An acidic site poses an awkward problem for a binder: to settle against charged groups, it has to strip away their water and offer something as good in return. The target here is a thioredoxin family protein from Maribellus, possibly a single domain of it, and the site mixes aspartates with exposed backbone and hydrophobic side chains. The binder is a nanobody. Every structure and binding verdict below is computed rather than measured.

Target sequence: MIVAKNEIVSAKLENLQNKYLLEILDNSFQFNPEMRLSTVYEDTLSFIDILSKEPKLIFYFSGLTCESCVQSELLRLKGKSKDIDSDNIILLVAYENIRSLFLMCRSNEVNYPAYIILEDSFGLNADAQHLPYYFVADDYLWMKDFFAIDQNTPEITDKYLEIIFSKYFQ

Starting nanobody: EVQLVESGGGLVQAGGSLRLSCAASGSISSIGAMRWYRQAPGKQRELVASINSRGITTYVDSVKGRFTISRDNAENTLYLQMNSLKPEDTAVYYCWDPAAARIAIDYWGQGTQVTVSS

Structure prediction before any mutation:
């Protein structure tokens, strides 16, 4: 029992260390304004087309992100964003097809703008690990407040969202 | 959420001009690209013009040099100035915020009819 508990604590520490490093490495990224996106209605647009001078909170995940991890995070986001205009929150998803995005949005009752990225990824270090993440962006195209999601420390994600909503959307 | 209502259509002779308006129910300063689409009878809806938050515009080739898209964030309005109109420009015109695309609700409005007689 002591050995199993120490292994759990050690794994949690390794995840937090990795998260800390990713947040240093990926937080200085300039987006390609011409990255191609598709809506659930098959309308094609560029990444700059979903941005404005007003900041947007972006939740990114892929088809390699565990399904229960996505579901838990969508529930958290919905609970934390009740007083936030849903147009300020965007889902960017690296799925293979639009039907998968449609079904995911419907089954999770998503009421945020949601898009498929038509390239493979942003090419972040977090993408190489298939991790979901948050960031803030506007039409200046620089990464702000990058946050690698670790489902083993959900209280940190709660605090991140509270800070972001206070910082950008109050 | 911002609702968009099109107006300014009508019947006009070939070579004439119309100015379409797209009035928003709220601020458009947080909206990225805004677009005009059109749908002729029996045809699929097609993109006509787009303007992004930085004011950069794009047009379908058939309207370049004749149509001008603009946005006025202070008046919360998108415009399409249509000059040198041709019968093939006859369609219902729609304004659209592609960032508003969601599963739950289809926000295509009634549009505004433009009819160009020869």
């Amino acid at each position: 029992m002591i050995v199993a508990k120490n292994e759990i604590v050690s794994a949690k520490l390794e995840n937090l260390q990795n998260k800390y490093l990713l947040e240093i490495l990926d937080n200085s990224f300039q987006f390609n304004p011409e990255m191609r996106l598709s809506t659930v209605y098959e309308d094609t647009l560029s990444f700059i087309d979903i941005l404005s001078k007003e900041p947007k909170l972006i939740f990114y995940f892929s088809g390699l992100t565990c399904e229960s991890c996505v579901q838990s995070e969508l529930l958290r986001l919905k609970g934390k964003s009740k007083d936030i205009d849903s147009d300020n929150i965007i889902l960017l998803v690296a799925y293979e097809n639009i039907r998968s995005l449609f079904l995911m949005c419907r089954s999770n009752e998503v009421n945020y703008p949601a898009y498929i990225i038509l390239e493979d990824s942003f090419g972040l270090n977090a993408d190489a690990q298939h991790l979901p993440y948050y960031f803030v962006a506007d039409d200046y195209l620089w990464m702000k407040d990058f946050f690698a999601i670790d489902q083993n420390t959900p209280e940190i994600t709660d605090k991140y969202l509270e800070i972001i909503f206070s910082k950008y959307f109050q | 959420e911002v609702q968009l209502v099109e107006s300014g259509g009508g019947l006009v002779q070939a070579g004439g001009s119309l100015r379409l308006s797209c009035a928003a129910s709220g601020s458009i300063s947080s909206i990225g690209a805004m677009r005009w689409y059109r749908q002729a009878p029996g045809k699929q809806r097609e993109l006509v013009a787009s303007i992004n938050s930085r004011g950069i515009t794009t047009y379908v080739d058939s309207v370049k040099g004749r149509f001008t898209i603009s946005r006025d964030n202070a008046e919360n309005t998108l415009y399409l100035q249509m000059n040198s109109l041709k019968p093939e420009d006859t369609a219902v015109y729609y304004c659209w915020d592609p960032a508003a695309a969601r599963i739950a609700i289809d926000y295509w409005g009634q549009g505004t009819q433009v009819t160009v007689s020869s």

Numbering runs sequentially along each chain, with no antibody scheme. In the starting model, the nanobody's CDR1 and CDR2 loops lie along target residues 43 to 56, with CDR2 also reaching D139, while CDR3 spans target Y41, D87 and Y115. Mutations are always in the nanobody, and each mutant is built from the running best and compared with it.

Q: R35 in CDR1 forms salt bridges with target D43 and D49, while R102 in CDR3 pairs with target D87 and hydrogen bonds to S86. Is the R35V/R102F mutant predicted to bind more strongly?

A: No, it appears to bind far more weakly, and the model cannot place it reliably. Swapping both arginines for hydrocarbon probably leaves the aspartates without partners, though we cannot say which loss matters more.

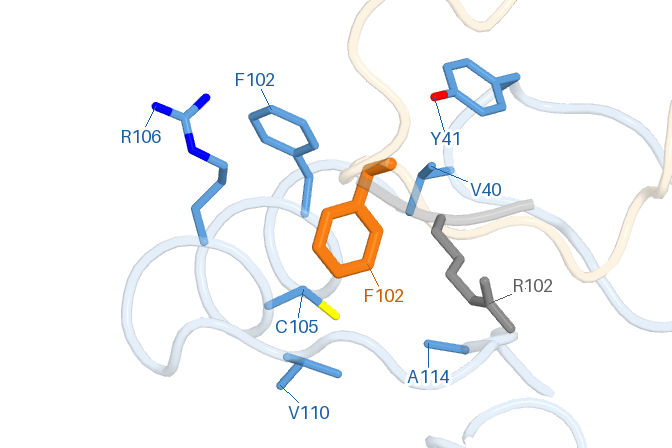
R102F near target V40, Y41 and F102, with the old side chain in gray, the new one in orange and target residues in blue. The close-ups each come from a single predicted structure, whose polar contacts are dashed; a bond that most other predictions lack is treated as absent in the text.

Q: In CDR3, A99 rests on target I50 and bonds through its backbone to Y115, which A100 only grazes. What's the predicted binding verdict on A99S/A100S?

A: Favorable: stronger binding, making this the running best. S99 keeps the old contacts, S100 adds a backbone hydrogen bond to target Y115, and neighboring A101 gains backbone bonds to A114 and Y115. Small polar side chains may help the loop lie closer to this target strand.

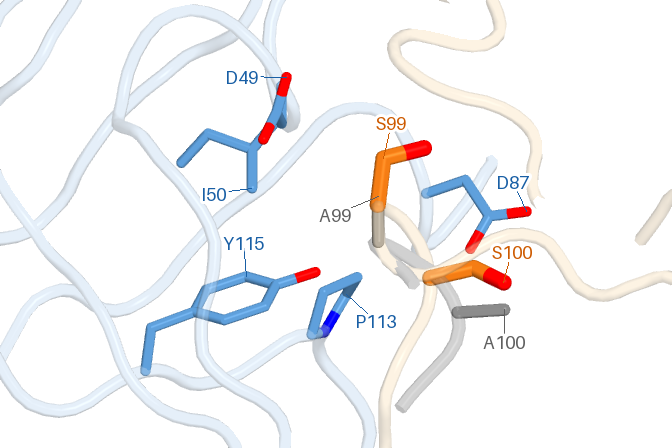
A99S/A100S beside target I50, D87 and Y115.

Q: Besides those backbone bonds, A101 leans on target T39 and Y115. R102 holds target S86 and D87 and lies along N111 to P113. If we make A101S/R102L, do we lose predicted affinity?

A: Yes, it falls. S101 only brushes target A114, and L102 makes just a backbone bond to Y41. Leucine cannot form the salt bridge, and the loop appears to loosen, but either mutation could contribute.

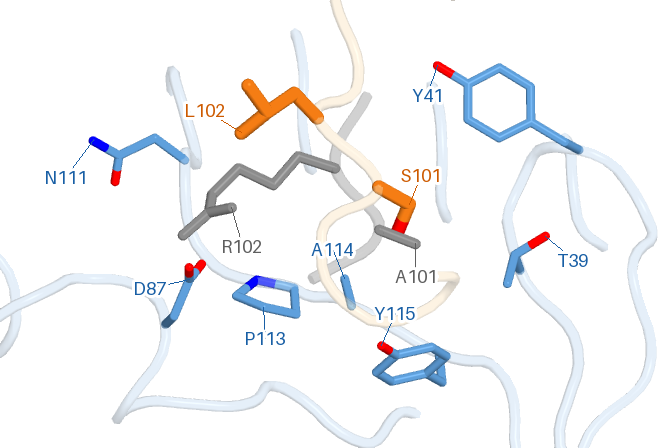
A101S/R102L with target T39, D87, P113 and Y115.

Q: S99 sits against target I50 and bonds to Y115, and R102 pairs with target D87. If S99T/R102D were adopted, would the predictions make it worth keeping?

A: No, predicted binding declines sharply, and no dependable complex emerges. An aspartate would bring negative charge toward target D87, a plausible source of repulsion. Threonine's extra methyl cannot be judged separately.

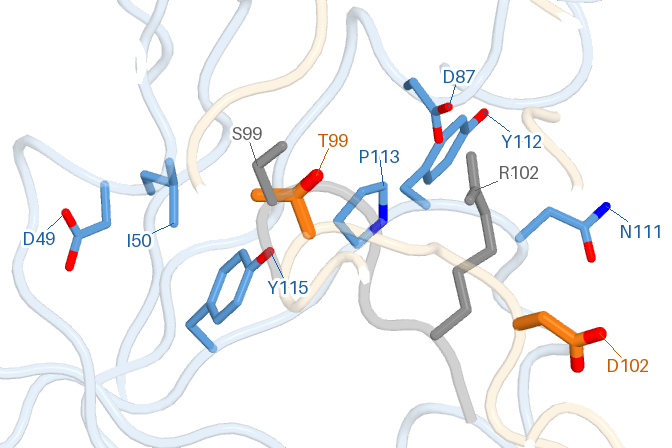
S99T/R102D near target I50, D87 and Y115.

Q: Further along CDR3, I103 nestles against target V40, F102, C105 and R106 and makes a backbone bond to Y41. D106 has no lasting contact. Is I103P/D106K a stronger or weaker predicted binder than the running best?

A: Stronger, and it becomes the running best. P103 rests on target C105 and A114, while K106 lies against Y41, bonds to it through the backbone and forms a salt bridge with D43. The charge reversal likely suits this acidic patch, and proline may steady the loop.

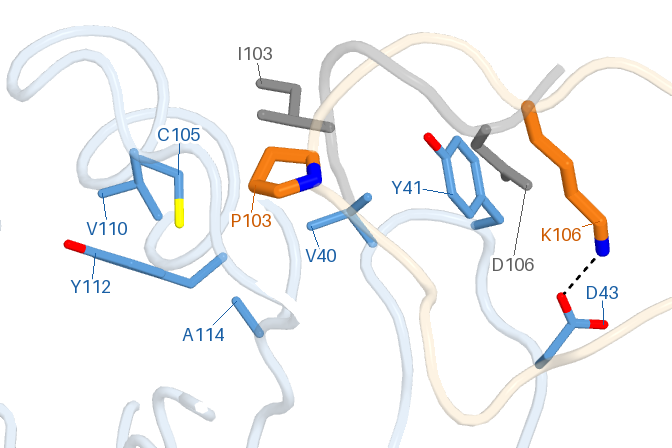
I103P/D106K among target Y41, D43, C105 and A114.

Q: A33 in CDR1 touches target D49 and shares a backbone-to-backbone bond with it. A101 meets target T39, A114 and Y115. Is A33G/A101S predicted to bind more strongly?

A: No, it appears to bind much more weakly. G33 keeps its bond but loses the packing, and S101 retains alanine's contacts. Such small differences do not explain so large a drop, although glycine might make CDR1 floppier.

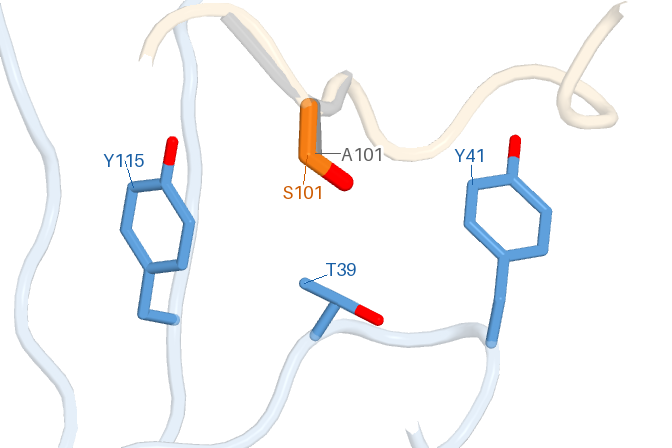
A101S next to target T39, Y41 and Y115.

Q: I28 in CDR1 makes no consistent contact, and K106 engages target Y41 and D43. What's the predicted verdict on I28L/K106D?

A: Unfavorable: weaker binding. D106 still lies against target Y41, but the salt bridge and backbone bond are gone. L28 stays clear of the target too, so the lost lysine is the likelier cause.

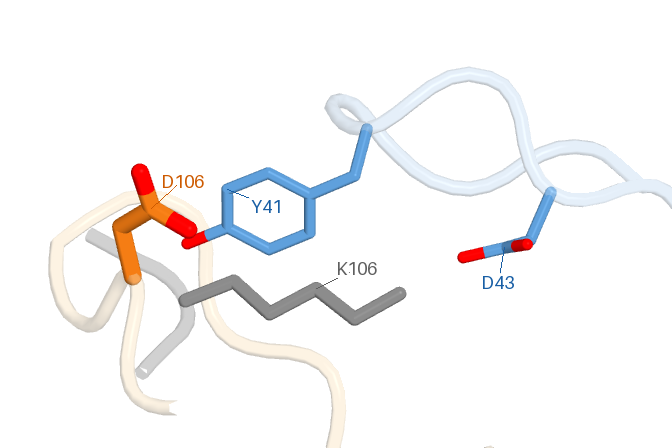
K106D beside target Y41 and D43.

Q: S99 and A101 both bond through their backbones to target Y115, while touching I50 and T39 respectively. Would S99P/A101G cost us predicted affinity?

A: Yes, a great deal. Both new residues only skim the target, and their hydrogen bonds vanish. Proline lacks a backbone NH and glycine has no side chain to pack, so together they probably unseat this stretch.

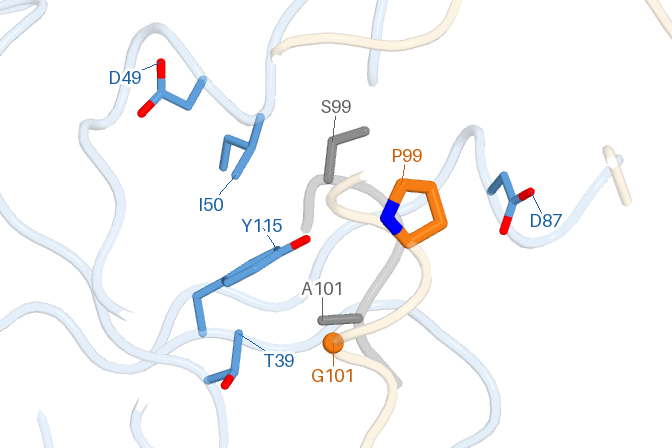
S99P/A101G with target T39, I50 and Y115.

Q: R35 pairs with target D49 and bonds to the backbone of T44. S53 in CDR2 touches target S52 and hydrogen bonds to D139 and the L51 backbone. Would R35F/S53R be worth adopting for predicted binding?

A: No, it declines steeply, leaving no trustworthy binding arrangement. Phenylalanine cannot replace arginine's polar bonds, and arginine may be too large for serine's niche, even with an aspartate nearby.

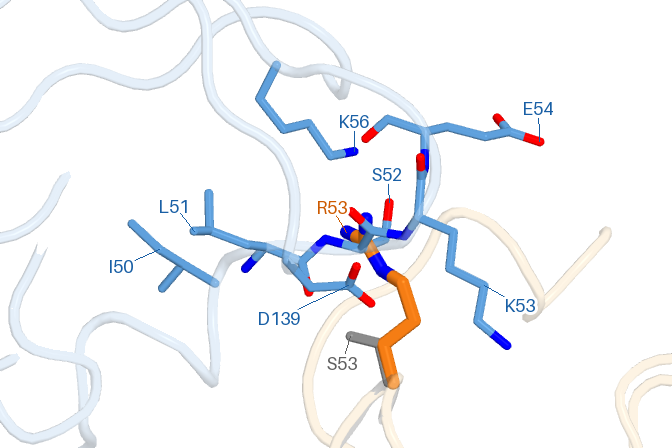
S53R laid onto the earlier design's pose, near target L51, S52 and D139.

Q: M34 in CDR1 has no regular contact with the target, and I105 in CDR3 just brushes target Y41. Is M34L/I105G predicted to be stronger or weaker than the running best?

A: Stronger, so it takes over as the running best. G105 makes a backbone bond to target Y41, perhaps because glycine lets the chain approach more closely. Elsewhere, R54 gains a salt bridge with target D139, and S100 bonds to D87. L34 remains out of contact, though it could act indirectly.

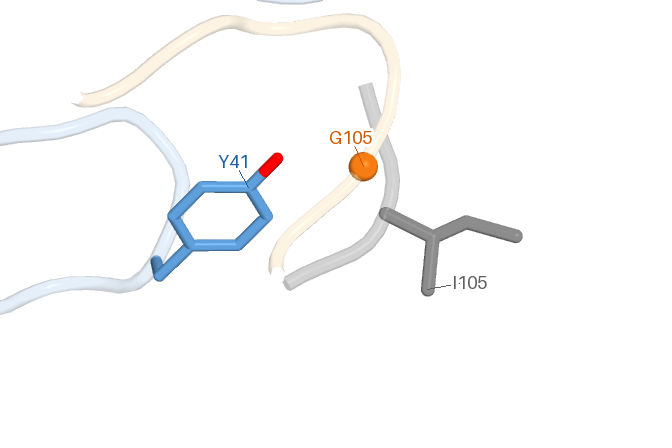
I105G beside target Y41.

Q: S99 contacts target I50 and Y115, while K106 holds target Y41 and D43. Is S99A/K106G predicted to bind more strongly?

A: No, it appears far weaker. A99 keeps serine's contacts, but G106 hardly reaches target Y41 and offers D43 no charge. S100 also loses its bonds to target D87 and Y115, suggesting that the disturbance spreads along the loop.

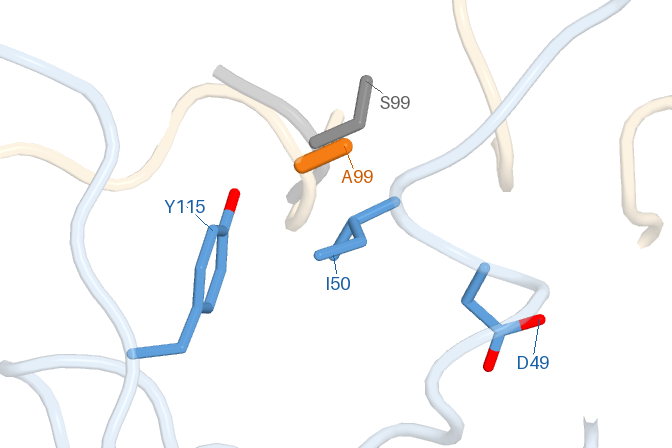
S99A near target D49, I50 and Y115.

Q: Starting again from S99 on target I50 and Y115, and K106 on target Y41 and D43, what's the predicted verdict on S99A/K106D?

A: Very unfavorable: much weaker binding. A99 and D106 preserve the contacts with target I50, Y115 and Y41, but the D43 salt bridge goes, as do the R54 salt bridge and S100's bond to target D87. The drop exceeds that of I28L/K106D, hinting that serine 99 matters too, although the backgrounds differ.

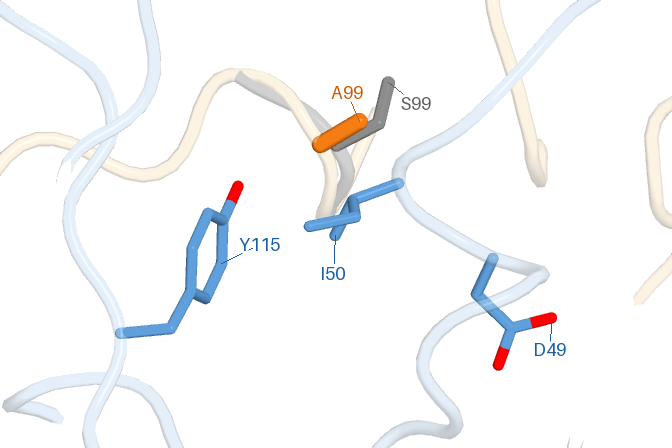
S99A with target I50 and Y115, in the S99A/K106D mutant.

Q: A33 sits against target D49, and G105 bonds to target Y41. If we make A33V/G105I, do we lose predicted affinity?

A: Yes, it falls a long way. V33 keeps alanine's contacts, but I105 loses the backbone bond, and S100 lets go of target D87 and Y115. This fits the idea that the loop benefits from glycine at 105, without clearing valine of blame.

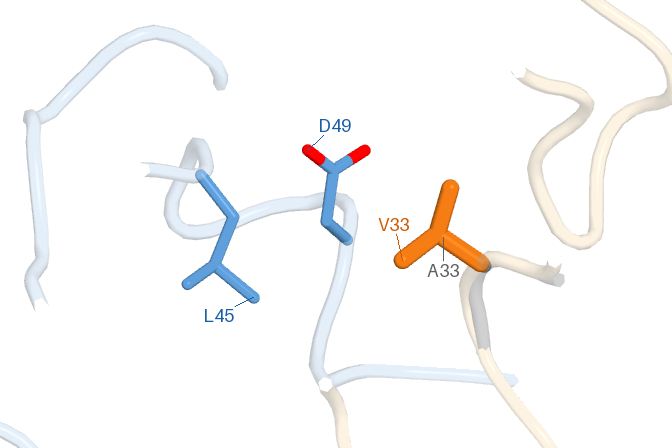
A33V beside target L45 and D49.

Q: S99 meets target I50 and Y115, and P103 now rests on target V40, C105 and A114. Do the predictions favor adopting S99D/P103G?

A: No, predicted binding declines. D99 touches target P113 but sits near the like charge of D87, and G103 has no stable contact. Backbone bonds from S100 and A101 also break. Repulsion and lost hydrophobic packing probably both contribute.

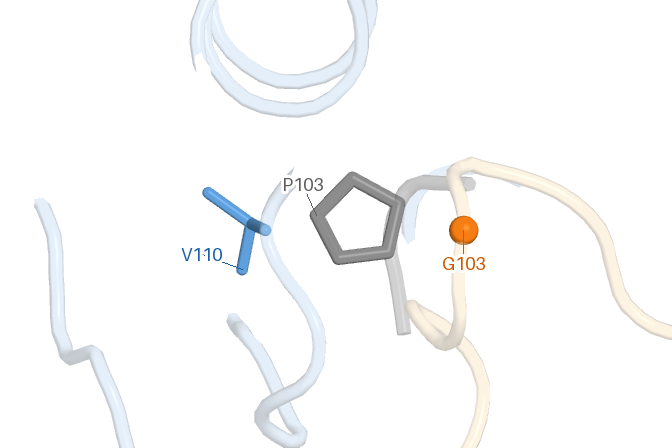
P103G near target V110, with the old binder laid onto the new pose.

Q: A33 packs against and bonds to target D49, and K106 grips target Y41 and D43. Is A33V/K106D a stronger or weaker predicted binder than the running best?

A: Much weaker. V33 again keeps its contacts, while D106 scarcely meets target Y41 and R54 leaves target D139. The missing lysine salt bridge is a likely cause, and valine may add a cost that its contacts do not reveal.

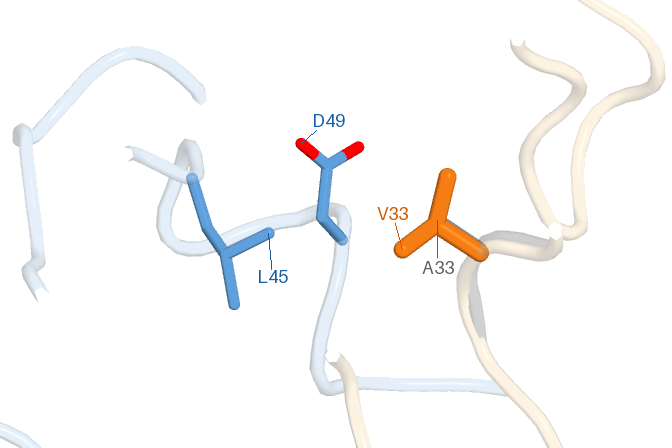
A33V with target L45 and D49, in the A33V/K106D mutant.

Q: S100 bonds to target D87 and Y115. R102 pairs with target D87, bonds to Y41, S86 and N111, and lies against P113. Is S100E/R102Y predicted to bind more strongly?

A: No, it appears to bind far more weakly. E100 loses serine's bonds and brings its negative charge close to target D87. Y102 packs along target N111 to P113 and even hydrogen bonds to D87, but that is probably a poor substitute for a positive charge.

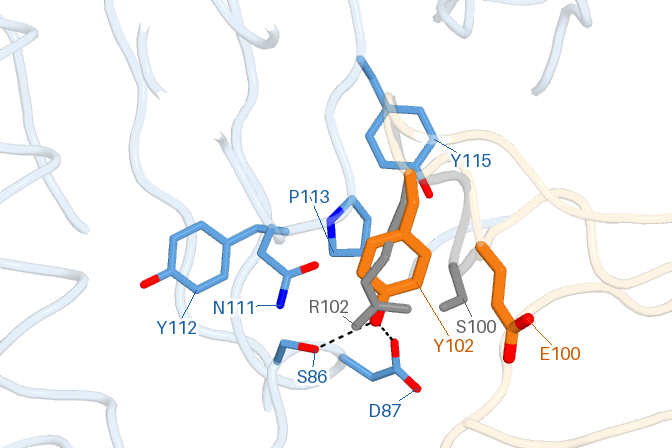
S100E/R102Y among target S86, D87, P113 and Y115.

The best design overall is therefore the one reached with M34L/I105G. It carries M34L/A99S/A100S/I103P/I105G/D106K, has a confidently modelled interface and is predicted to bind far more strongly than the start.

Final nanobody: EVQLVESGGGLVQAGGSLRLSCAASGSISSIGALRWYRQAPGKQRELVASINSRGITTYVDSVKGRFTISRDNAENTLYLQMNSLKPEDTAVYYCWDPSSARPAGKYWGQGTQVTVSS

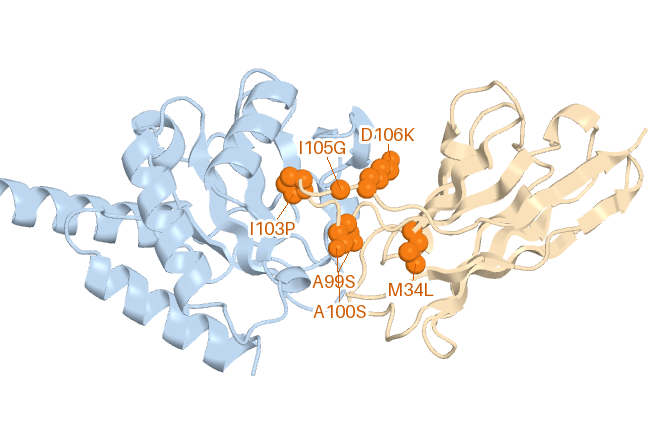
The whole final complex, with the target in pale blue, the nanobody in pale orange and the side chains that differ from the start as orange spheres.

What does this target want? Mutations came in pairs, so single positions are judged by inference. The predictions favor a positive partner for each key aspartate: binder R35 for target D49, R102 for D87, K106 for D43 and R54 for D139. Every mutant that removes R35, R102 or K106 fares worse, while R54 is never varied.

They also favor small side chains where the binder's backbone meets the target: A33 at target D49, S99, S100 and A101 along target A114 and Y115, and G105 at target Y41. Binder S53 supplies a compact hydroxyl between target L51 and D139, and P103 covers the hydrophobic patch of target V40, C105 and A114.

The predictions argue against acidic residues at binder positions 99, 100, 102 and 106, hydrophobic replacements for the arginines at 35 and 102, and added bulk at 33, 53 or 105. Smaller is not always better, either: mutants with glycine at 33, 101, 103 or 106 are all predicted to bind more weakly.